# A nanobody on the helices of a stress-response barrel protein

The starting design was a nanobody that sat against the helical surface of a stress-response A/B barrel domain-containing protein from leotiomyceta. All structures and outcomes here came from computation, and none was measured in an experiment.

Target sequence: MAPIERITMFKIPNEADRDRVLEQYKVLAKTATKDGKPYITTMAFGPTIPDPRNKGFNLAVKMTFASLDDMKYYDTECDAHKALKAVVGPVKEDIVSAYFESLV

Starting nanobody: QVQLQESGGGLVQAGSSLRLACAATGSVSGIYQMGWYRQAPGKQRGMVAIIYSDGVPVYADSVKGRFTISRDNAKNTVYLQMNSLKPEDTATYYCHAVQGGSPSSKDDIDVYWGQGTQVTVSS

Here is the predicted structure of the unmutated complex.
């Protein structure tokens, strides 16, 4: 099985709302499990460094999964991710998300 | 160093109300988030409701409009008013708290859980 890379960016204009989402990603990093075990291989997230090319997207997240099945579990079954979606959904103005196999 | 003590669970009929409470004691400064998760047998522990120190709440879709979370920062206590209870709400309810540095900093956080209180809703 090939590892899956996942990149997500959010546009969250209100900074207090963005801080809540950042906190929930810290919680997710400690609570996300599949069959009682951590399954997200790596995670990095934070506020973007200001740059006009961000186009207002001000929170970035990178995750790695061991397989496409694990990434799909994250999307549809993971209760830590459901909690994150409940926090971010009402406050995001926009989202870009992509997942892929690295060519290097 | 944070201890969470839940109260208010019980056995009730569908359509009834319950109010859960959870007090945080110990080293309680810097608790940004408090809330409630629940776990039924064979299920993951899932978020029910959380509330931030500024009073902003977040709810799971399954409880919106029926449950209300509130927080008393002076007492470090969180409450969950559960109205219109359904058999599907049957679970162990765990108090939850998040403590640590600023949300946008590199500082680590600590996640705390209570012992759990049982809520059983009969049809």
């Amino acid at each position: 099985m090939a590892p899956i890379e996942r990149i997500t960016m959010f546009k969250i204009p209100n900074e207090a709302d963005r801080d809540r989402v950042l906190e929930q990603y810290k919680v997710l990093a400690k609570t996300a499990t599949k069959d009682g075990k951590p399954y997200i291989t790596t995670m990095a997230f934070g506020p973007t460094i200001p740059d006009p090319r961000n186009k207002g997207f001000n929170l970035a997240v990178k995750m790695t999964f061991a397989s496409l099945d694990d990434m799909k579990y994250y999307d549809t079954e993971c209760d830590a991710h459901k909690a994150l979606k409940a926090v971010v959904g009402p406050v995001k103005e926009d989202i870009v998300s992509a997942y892929f196999e690295s060519l290097v | 160093q944070v201890q969470l003590q839940e109260s208010g669970g019980g056995l009730v009929q569908a359509g009834s109300s319950l109010r859960l409470a959870c007090a945080a004691t110990g080293s309680v400064s810097g608790i940004y988030q408090m809330g409630w998760y629940r776990q039924a047998p064979g299920k993951q522990r899932g978020m029910v409701a959380i509330i931030y120190s500024d009073g902003v709440p977040v709810y799971a879709d399954s409880v919106k409009g029926r449950f209300t979370i509130s927080r008393d920062n002076a007492k470090n206590t969180v409450y969950l008013q559960m109205n219109s209870l359904k058999p599907e709400d049957t679970a162990t309810y765990y108090c939850h708290a998040v403590q640590g540095g600023s949300p946008s900093s590199k500082d680590d956080i600590d996640v705390y859980w209570g012992q759990g209180t049982q809520v059983t809703v009969s049809s």

Numbering runs sequentially along each chain, without an antibody scheme. The binder's CDR3 lay along the target helix from Asp19 to Lys30, offering backbone hydrogen bonds to Lys26. CDR1 met Glu23 and Gln24, CDR2 covered Arg20, Ala86 and Val87, and the framework reached the stretch from Tyr73 to Ala83. Each round edited the binder and was compared with the best design so far, the incumbent.

## The helix from Arg20 to Lys30

Round 1 put tryptophan in place of Tyr32, a CDR1 residue resting on the target's Glu23. The edit appeared to have little effect on predicted binding and was not kept. The larger ring also reached Val27, but a framework hydrogen bond to the target's Asp79 was lost, so gains and losses may have cancelled.

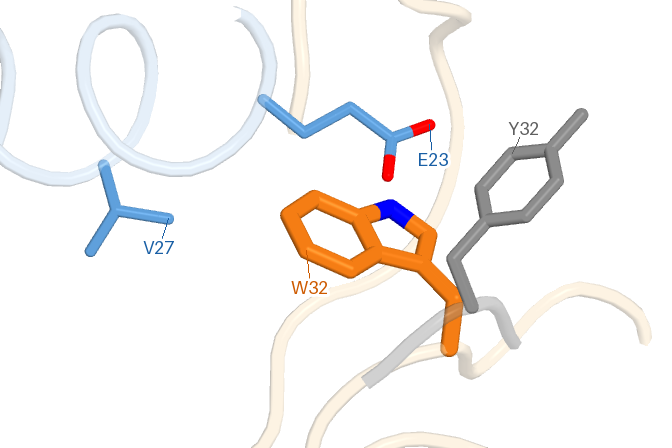
Tryptophan in place of Tyr32 beside target Glu23 and Val27, with the old side chain gray, the new one orange and the target blue. Only one of the repeated predictions is pictured each time, with dashes for its possible hydrogen bonds; the description keeps to bonds found in a majority of the models.

Round 2 put asparagine in place of Tyr32 and glutamine in place of Tyr52, which lay against the target's Arg20. With these edits, computed affinity stayed about where it was, and the incumbent stood. Both amides hydrogen-bonded to Glu23 and Gln52 still met Arg20, perhaps compensating for the lost rings.

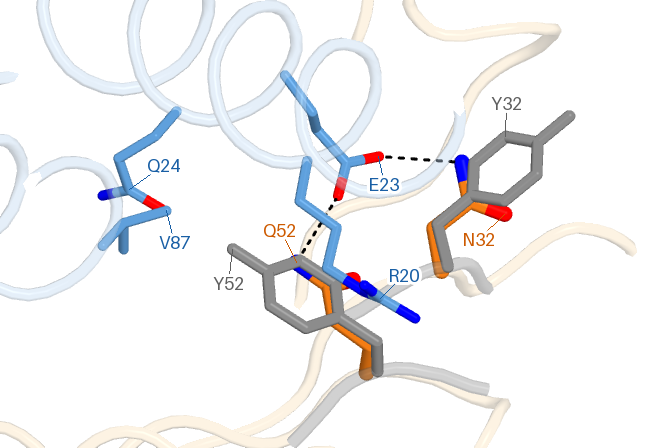
Glutamine in place of Tyr52 and asparagine in place of Tyr32, with target Arg20, Glu23, Gln24 and Val87.

Round 3 put serine in place of Asp54, the salt-bridge partner of the target's Arg20, and leucine in place of Ile109, which leaned on Lys26, Val27 and Lys30. The model suggested far lower affinity, and the pair was dropped. No reliable binding arrangement emerged, so the missing charge, the reshaped side chain or both could have been responsible.

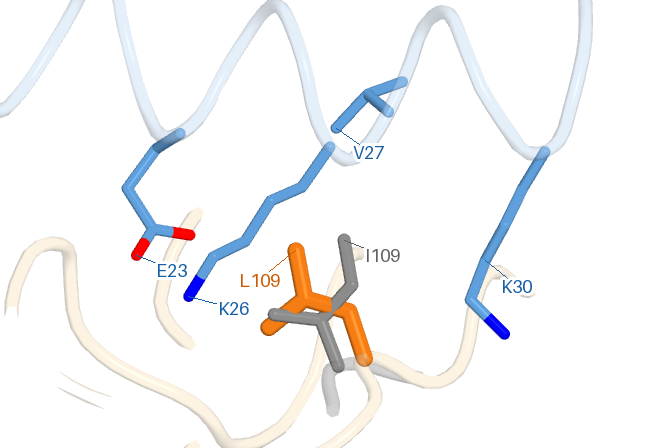
Leucine in place of Ile109, with target Glu23, Lys26, Val27 and Lys30.

Round 4 again tried leucine in place of Ile109, now with aspartate in place of Ser105, whose backbone bonded to the target's Lys26. These edits greatly impaired predicted binding and were discarded. Asp105 kept the backbone bond, but Leu109 lost touch with Val27. Leucine was common to both setbacks, suggesting that isoleucine's branching fitted better, although it was never changed alone.

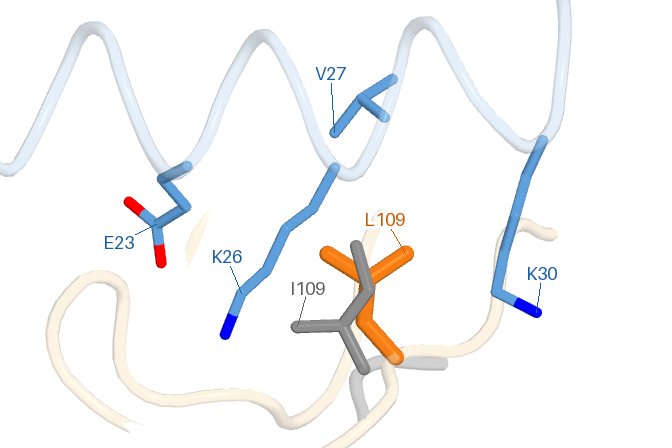
Leucine in place of Ile109, shown against target Glu23, Lys26, Val27 and Lys30.

Round 5 put tryptophan in place of Tyr52, the CDR2 ring against the target's Arg20. The edit appeared to improve predicted binding, and this design became the incumbent. Trp52 retained Arg20, hydrogen-bonded to Glu23 and extended to Val87. Glutamine had also bonded to Glu23 without a gain, so the broader ring and its nonpolar reach were the likelier advantage.

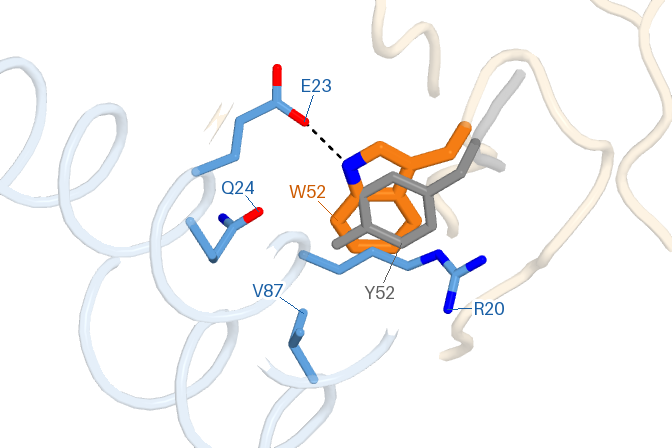
Tryptophan in place of Tyr52, with target Arg20, Glu23, Gln24 and Val87.

## The centre and rim of the interface

Round 6 put tyrosine in place of Val98, which rested on the target's Val27, and glutamine in place of Ser105, a backbone partner of Lys26. With this pair, modelled affinity fell sharply, and neither edit was kept. Tyr98 touched Val27 and bonded to Glu23, and Gln105 held its bond, but the binder's Asp107 released Lys26. The bulky ring may have displaced the loop, though the contacts hardly explained so large a loss.

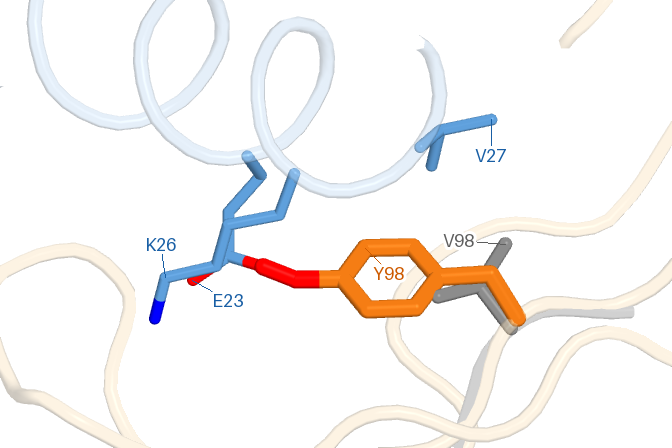
Tyrosine in place of Val98, with target Glu23, Lys26 and Val27.

Round 7 put threonine in place of Val28, which had no lasting hold on the target, and valine in place of Asp107, whose backbone bonded to Lys26. The model left affinity essentially where it was, and the incumbent remained. Thr28 stayed clear and Val107 preserved the bond, presumably because it needed no particular side chain.

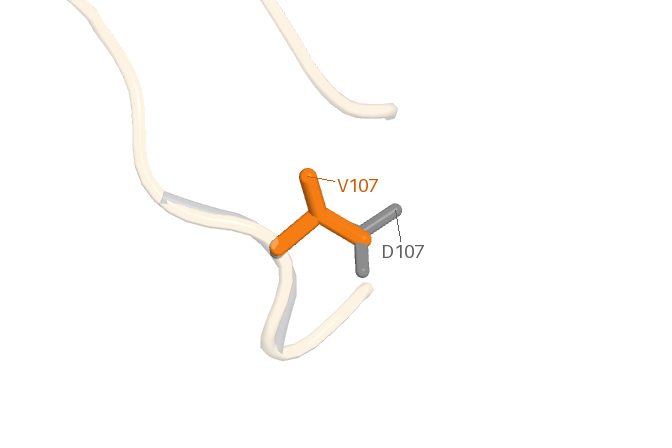
Valine in place of Asp107, with no target residue near enough to draw.

Round 8 put glutamate in place of Tyr32, by now only grazing the target's Glu23, and phenylalanine in place of Ser105, beside Lys26. The pair scarcely moved predicted binding and was set aside. Glu32 remained marginal, and Phe105 kept the backbone bond. Such tolerance at position 105 pointed towards Leu109 and Tyr98 as the causes of the losses in rounds 4 and 6.

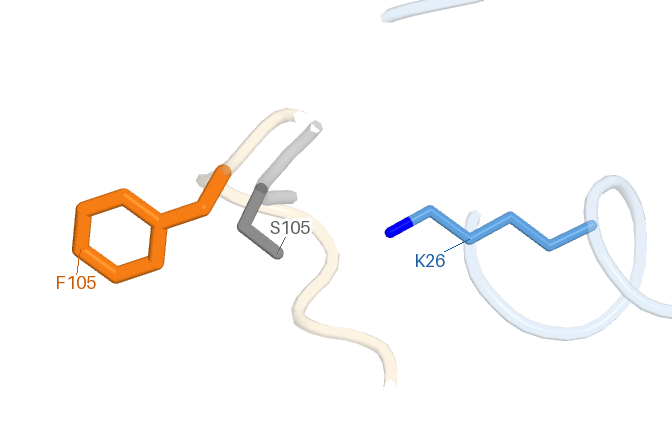
Phenylalanine in place of Ser105, with target Lys26.

Round 9 put arginine in place of Ile50, a CDR2 residue that brushed the target's Gln24 and Val87. The edit appeared to impair predicted binding severely and was rejected. The complex could no longer be modelled with confidence. Probably a long, charged side chain found neither room nor a partner in this partly nonpolar space.

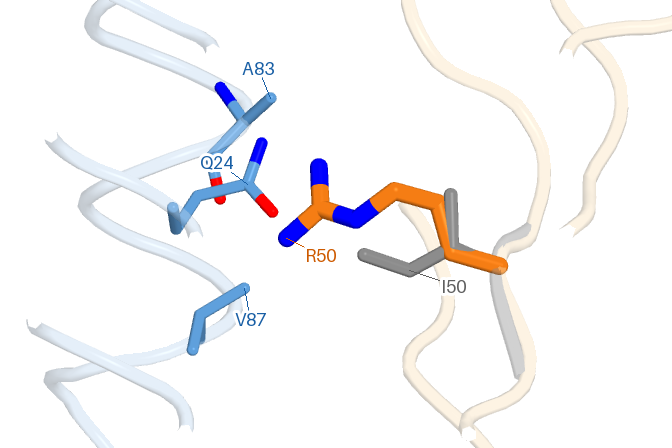
Arginine in place of Ile50, laid onto the earlier design's pose, with target Gln24, Ala83 and Val87.

Round 10 put leucine in place of Ile31, a CDR1 residue with no consistent target contact. Computed affinity held roughly level, and the incumbent was unchanged. Leucine also stayed away from the target, which probably explained the indifference.

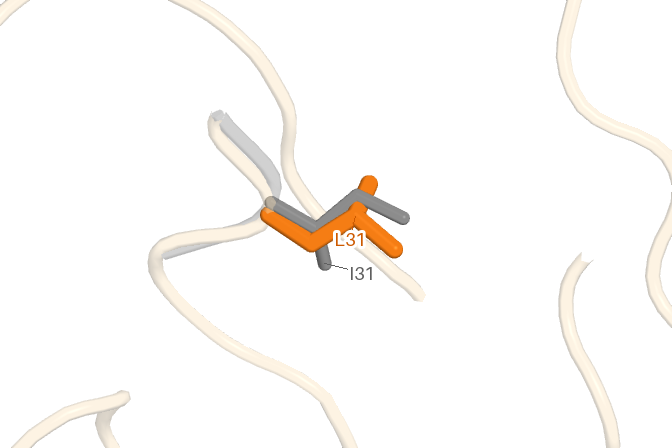
Leucine in place of Ile31, with no target residue within drawing distance.

Round 11 put leucine in place of Ile50, near the target's Gln24 and Val87, and glutamate in place of Asp107, a backbone partner of Lys26. The model suggested much the same affinity, so neither was adopted. Both residues reproduced the old contacts. Position 50 seemed to accept a nonpolar residue of similar size where it had not accepted arginine.

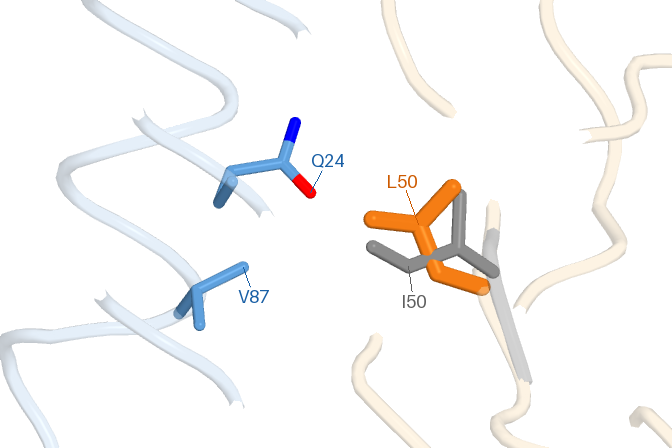
Leucine in place of Ile50, with target Gln24 and Val87.

## The CDR3 loop around Glu23 and Lys26

Round 12 put tryptophan in place of Tyr32, still at the fringe of the target's Glu23, and glycine in place of Ser102, whose backbone bonded to Lys26. Together they improved predicted binding and were carried forward. Trp32 covered Glu23 and Val27, Gly102 kept the bond, and the binder's Pro103 settled against Leu22 and Glu23, although Asp107 let go of Lys26. Glycine may have freed the loop to fit more closely. Trp32 had been neutral in the starting design, but neither edit was tested alone in this one.

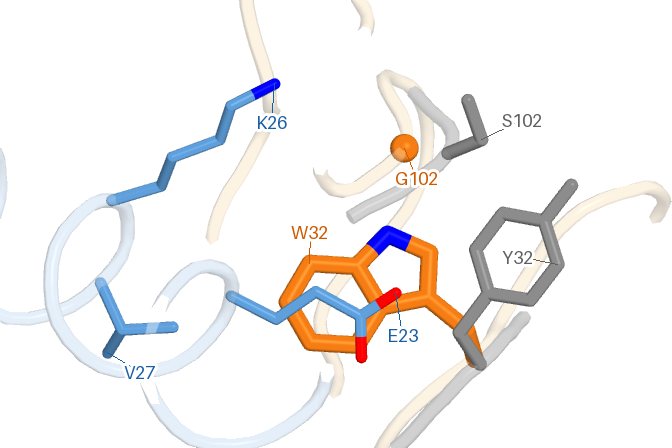
Tryptophan in place of Tyr32 and glycine in place of Ser102, with target Glu23, Lys26 and Val27.

Round 13 put arginine in place of Lys106, which made no regular contact with the target. The edit appeared to have little effect on computed binding and was not retained. Arginine kept the same charge and likewise found no partner.

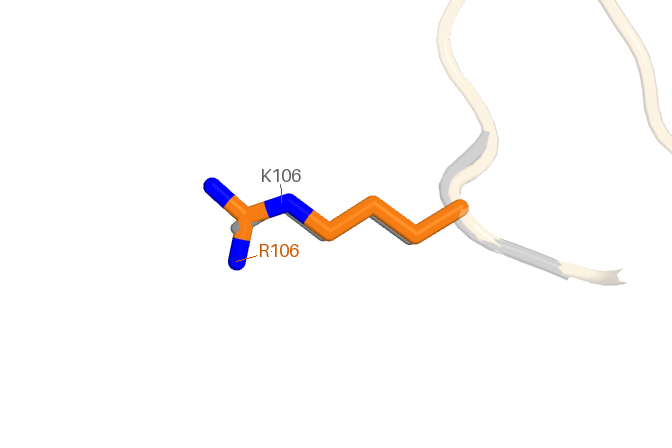
Arginine in place of Lys106, with no target residue close enough to show.

Round 14 repeated arginine in place of Lys106 and added serine in place of Pro103, which lay on the target's Asp19, Leu22 and Glu23. With both edits, predicted affinity rose, giving a new incumbent. Ser103 kept those contacts and added a backbone hydrogen bond to Glu23, while Arg106 only skimmed Lys26. The backbones of Gly101 and Asp107 also engaged Lys26, though Ile109 lost its backbone bond to Lys30. Since arginine alone had done little, serine probably drove the gain, perhaps by supplying the backbone NH that proline lacks.

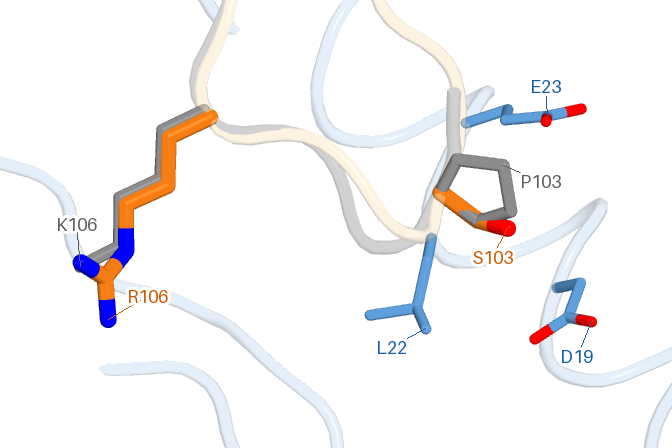
Serine in place of Pro103 and arginine in place of Lys106, with target Asp19, Leu22 and Glu23.

Round 15 put glycine in place of Ser103, seated on the target's Asp19, Leu22 and Glu23, and asparagine in place of Asp107, bonded to Lys26. The model suggested lower affinity, and the incumbent held. Gly103 made backbone bonds to Glu23 and Lys26 but lost the packing. Asn107 and Gly102 lost their bonds to Lys26, and Trp32 left Val27. Position 107 had tolerated other residues, so the missing side chain at 103 was the likelier cause.

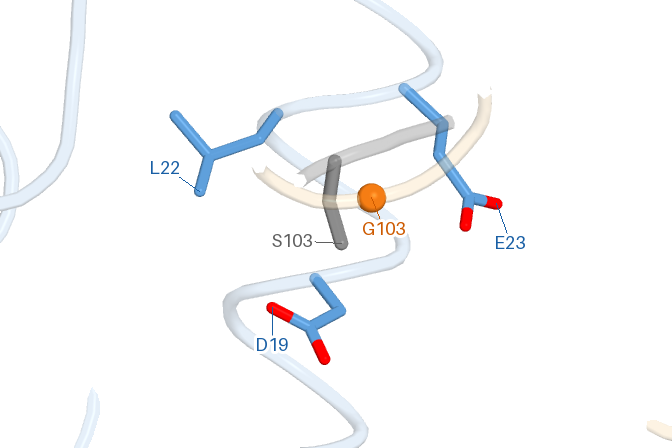
Glycine in place of Ser103, with target Asp19, Leu22 and Glu23.

Round 16 put aspartate in place of Ser103, on the same target patch. The edit weakened predicted binding and was dropped. Asp103 brought a negative charge close to Glu23, and repulsion plausibly cost it serine's contacts and Asp107 its bond to Lys26.

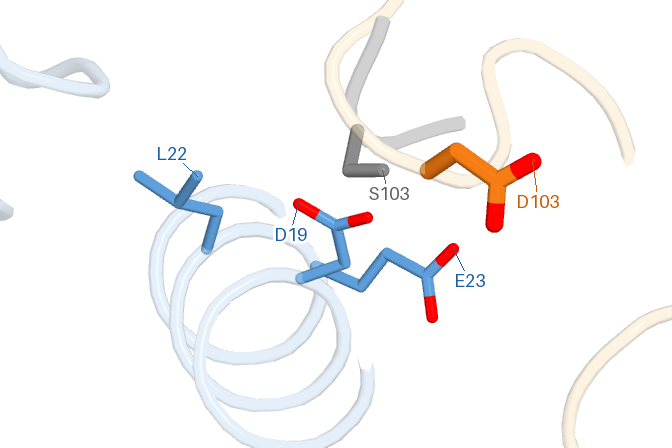
Aspartate in place of Ser103, with target Asp19, Leu22 and Glu23.

Round 17 put leucine in place of both Gly101 and Gly102, whose backbones bonded to the target's Lys26. The edits appeared to impair modelled binding and were not kept. Both bonds vanished, Trp32 left Val27 and Ser103 left Leu22, although Ile109 regained its bond to Lys30. The turn probably needed small or flexible residues at one or both positions.

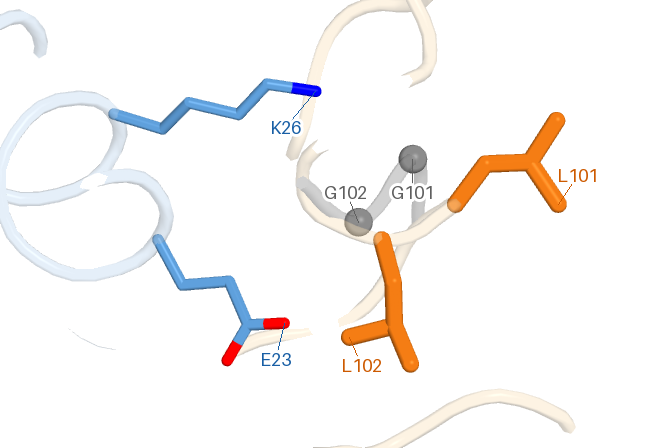
Leucine in place of Gly101 and Gly102, with target Glu23 and Lys26.

## What the target wants from a binder

The best design came from round 14 and carried Trp32, Trp52, Gly102, Ser103 and Arg106. Its interface was modelled with confidence, and its predicted binding was far better than the start's.

Final nanobody: QVQLQESGGGLVQAGSSLRLACAATGSVSGIWQMGWYRQAPGKQRGMVAIIWSDGVPVYADSVKGRFTISRDNAKNTVYLQMNSLKPEDTATYYCHAVQGGGSSSRDDIDVYWGQGTQVTVSS

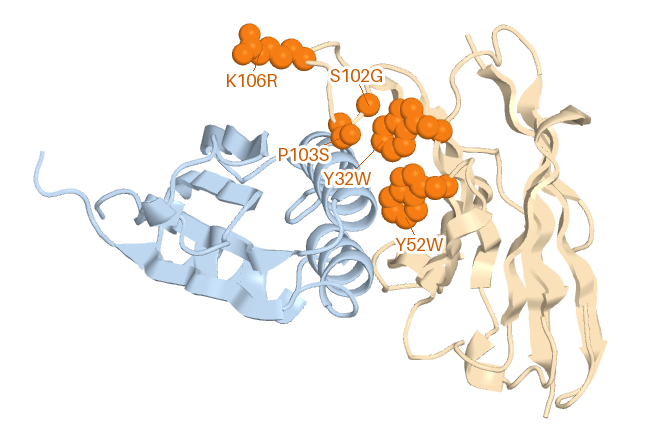
The whole final complex, with the target pale blue, the binder pale orange and the side chains that differ from the start as orange spheres.

The predictions favored tryptophan at binder position 52, spanning the target's Arg20, Glu23 and Val87, and a small, flexible turn at 101 to 103 that presented its backbone to Lys26 and Glu23. Serine suited 103, whereas an acid near Glu23 did not, and designs with glycine there or leucines at 101 and 102 fared worse.

The target's Val27 was best served by Val98 and Ile109, joined by Trp32. Designs with tyrosine at 98 or leucine at 109 did badly, though always alongside another edit. Position 50 favored a medium-sized nonpolar residue over arginine, while 28, 31 and 105 to 107 tolerated substitution.

The final model also retained salt bridges from the binder's Asp54 to Arg20 and Asp108 to Lys30, hydrogen bonds from Gln33 to Gln24 and Gln44 to Tyr73, and nonpolar contacts from Met47 and Val58 along Ala83 to Val87. None was tested in isolation, so preserving them remained the cautious choice.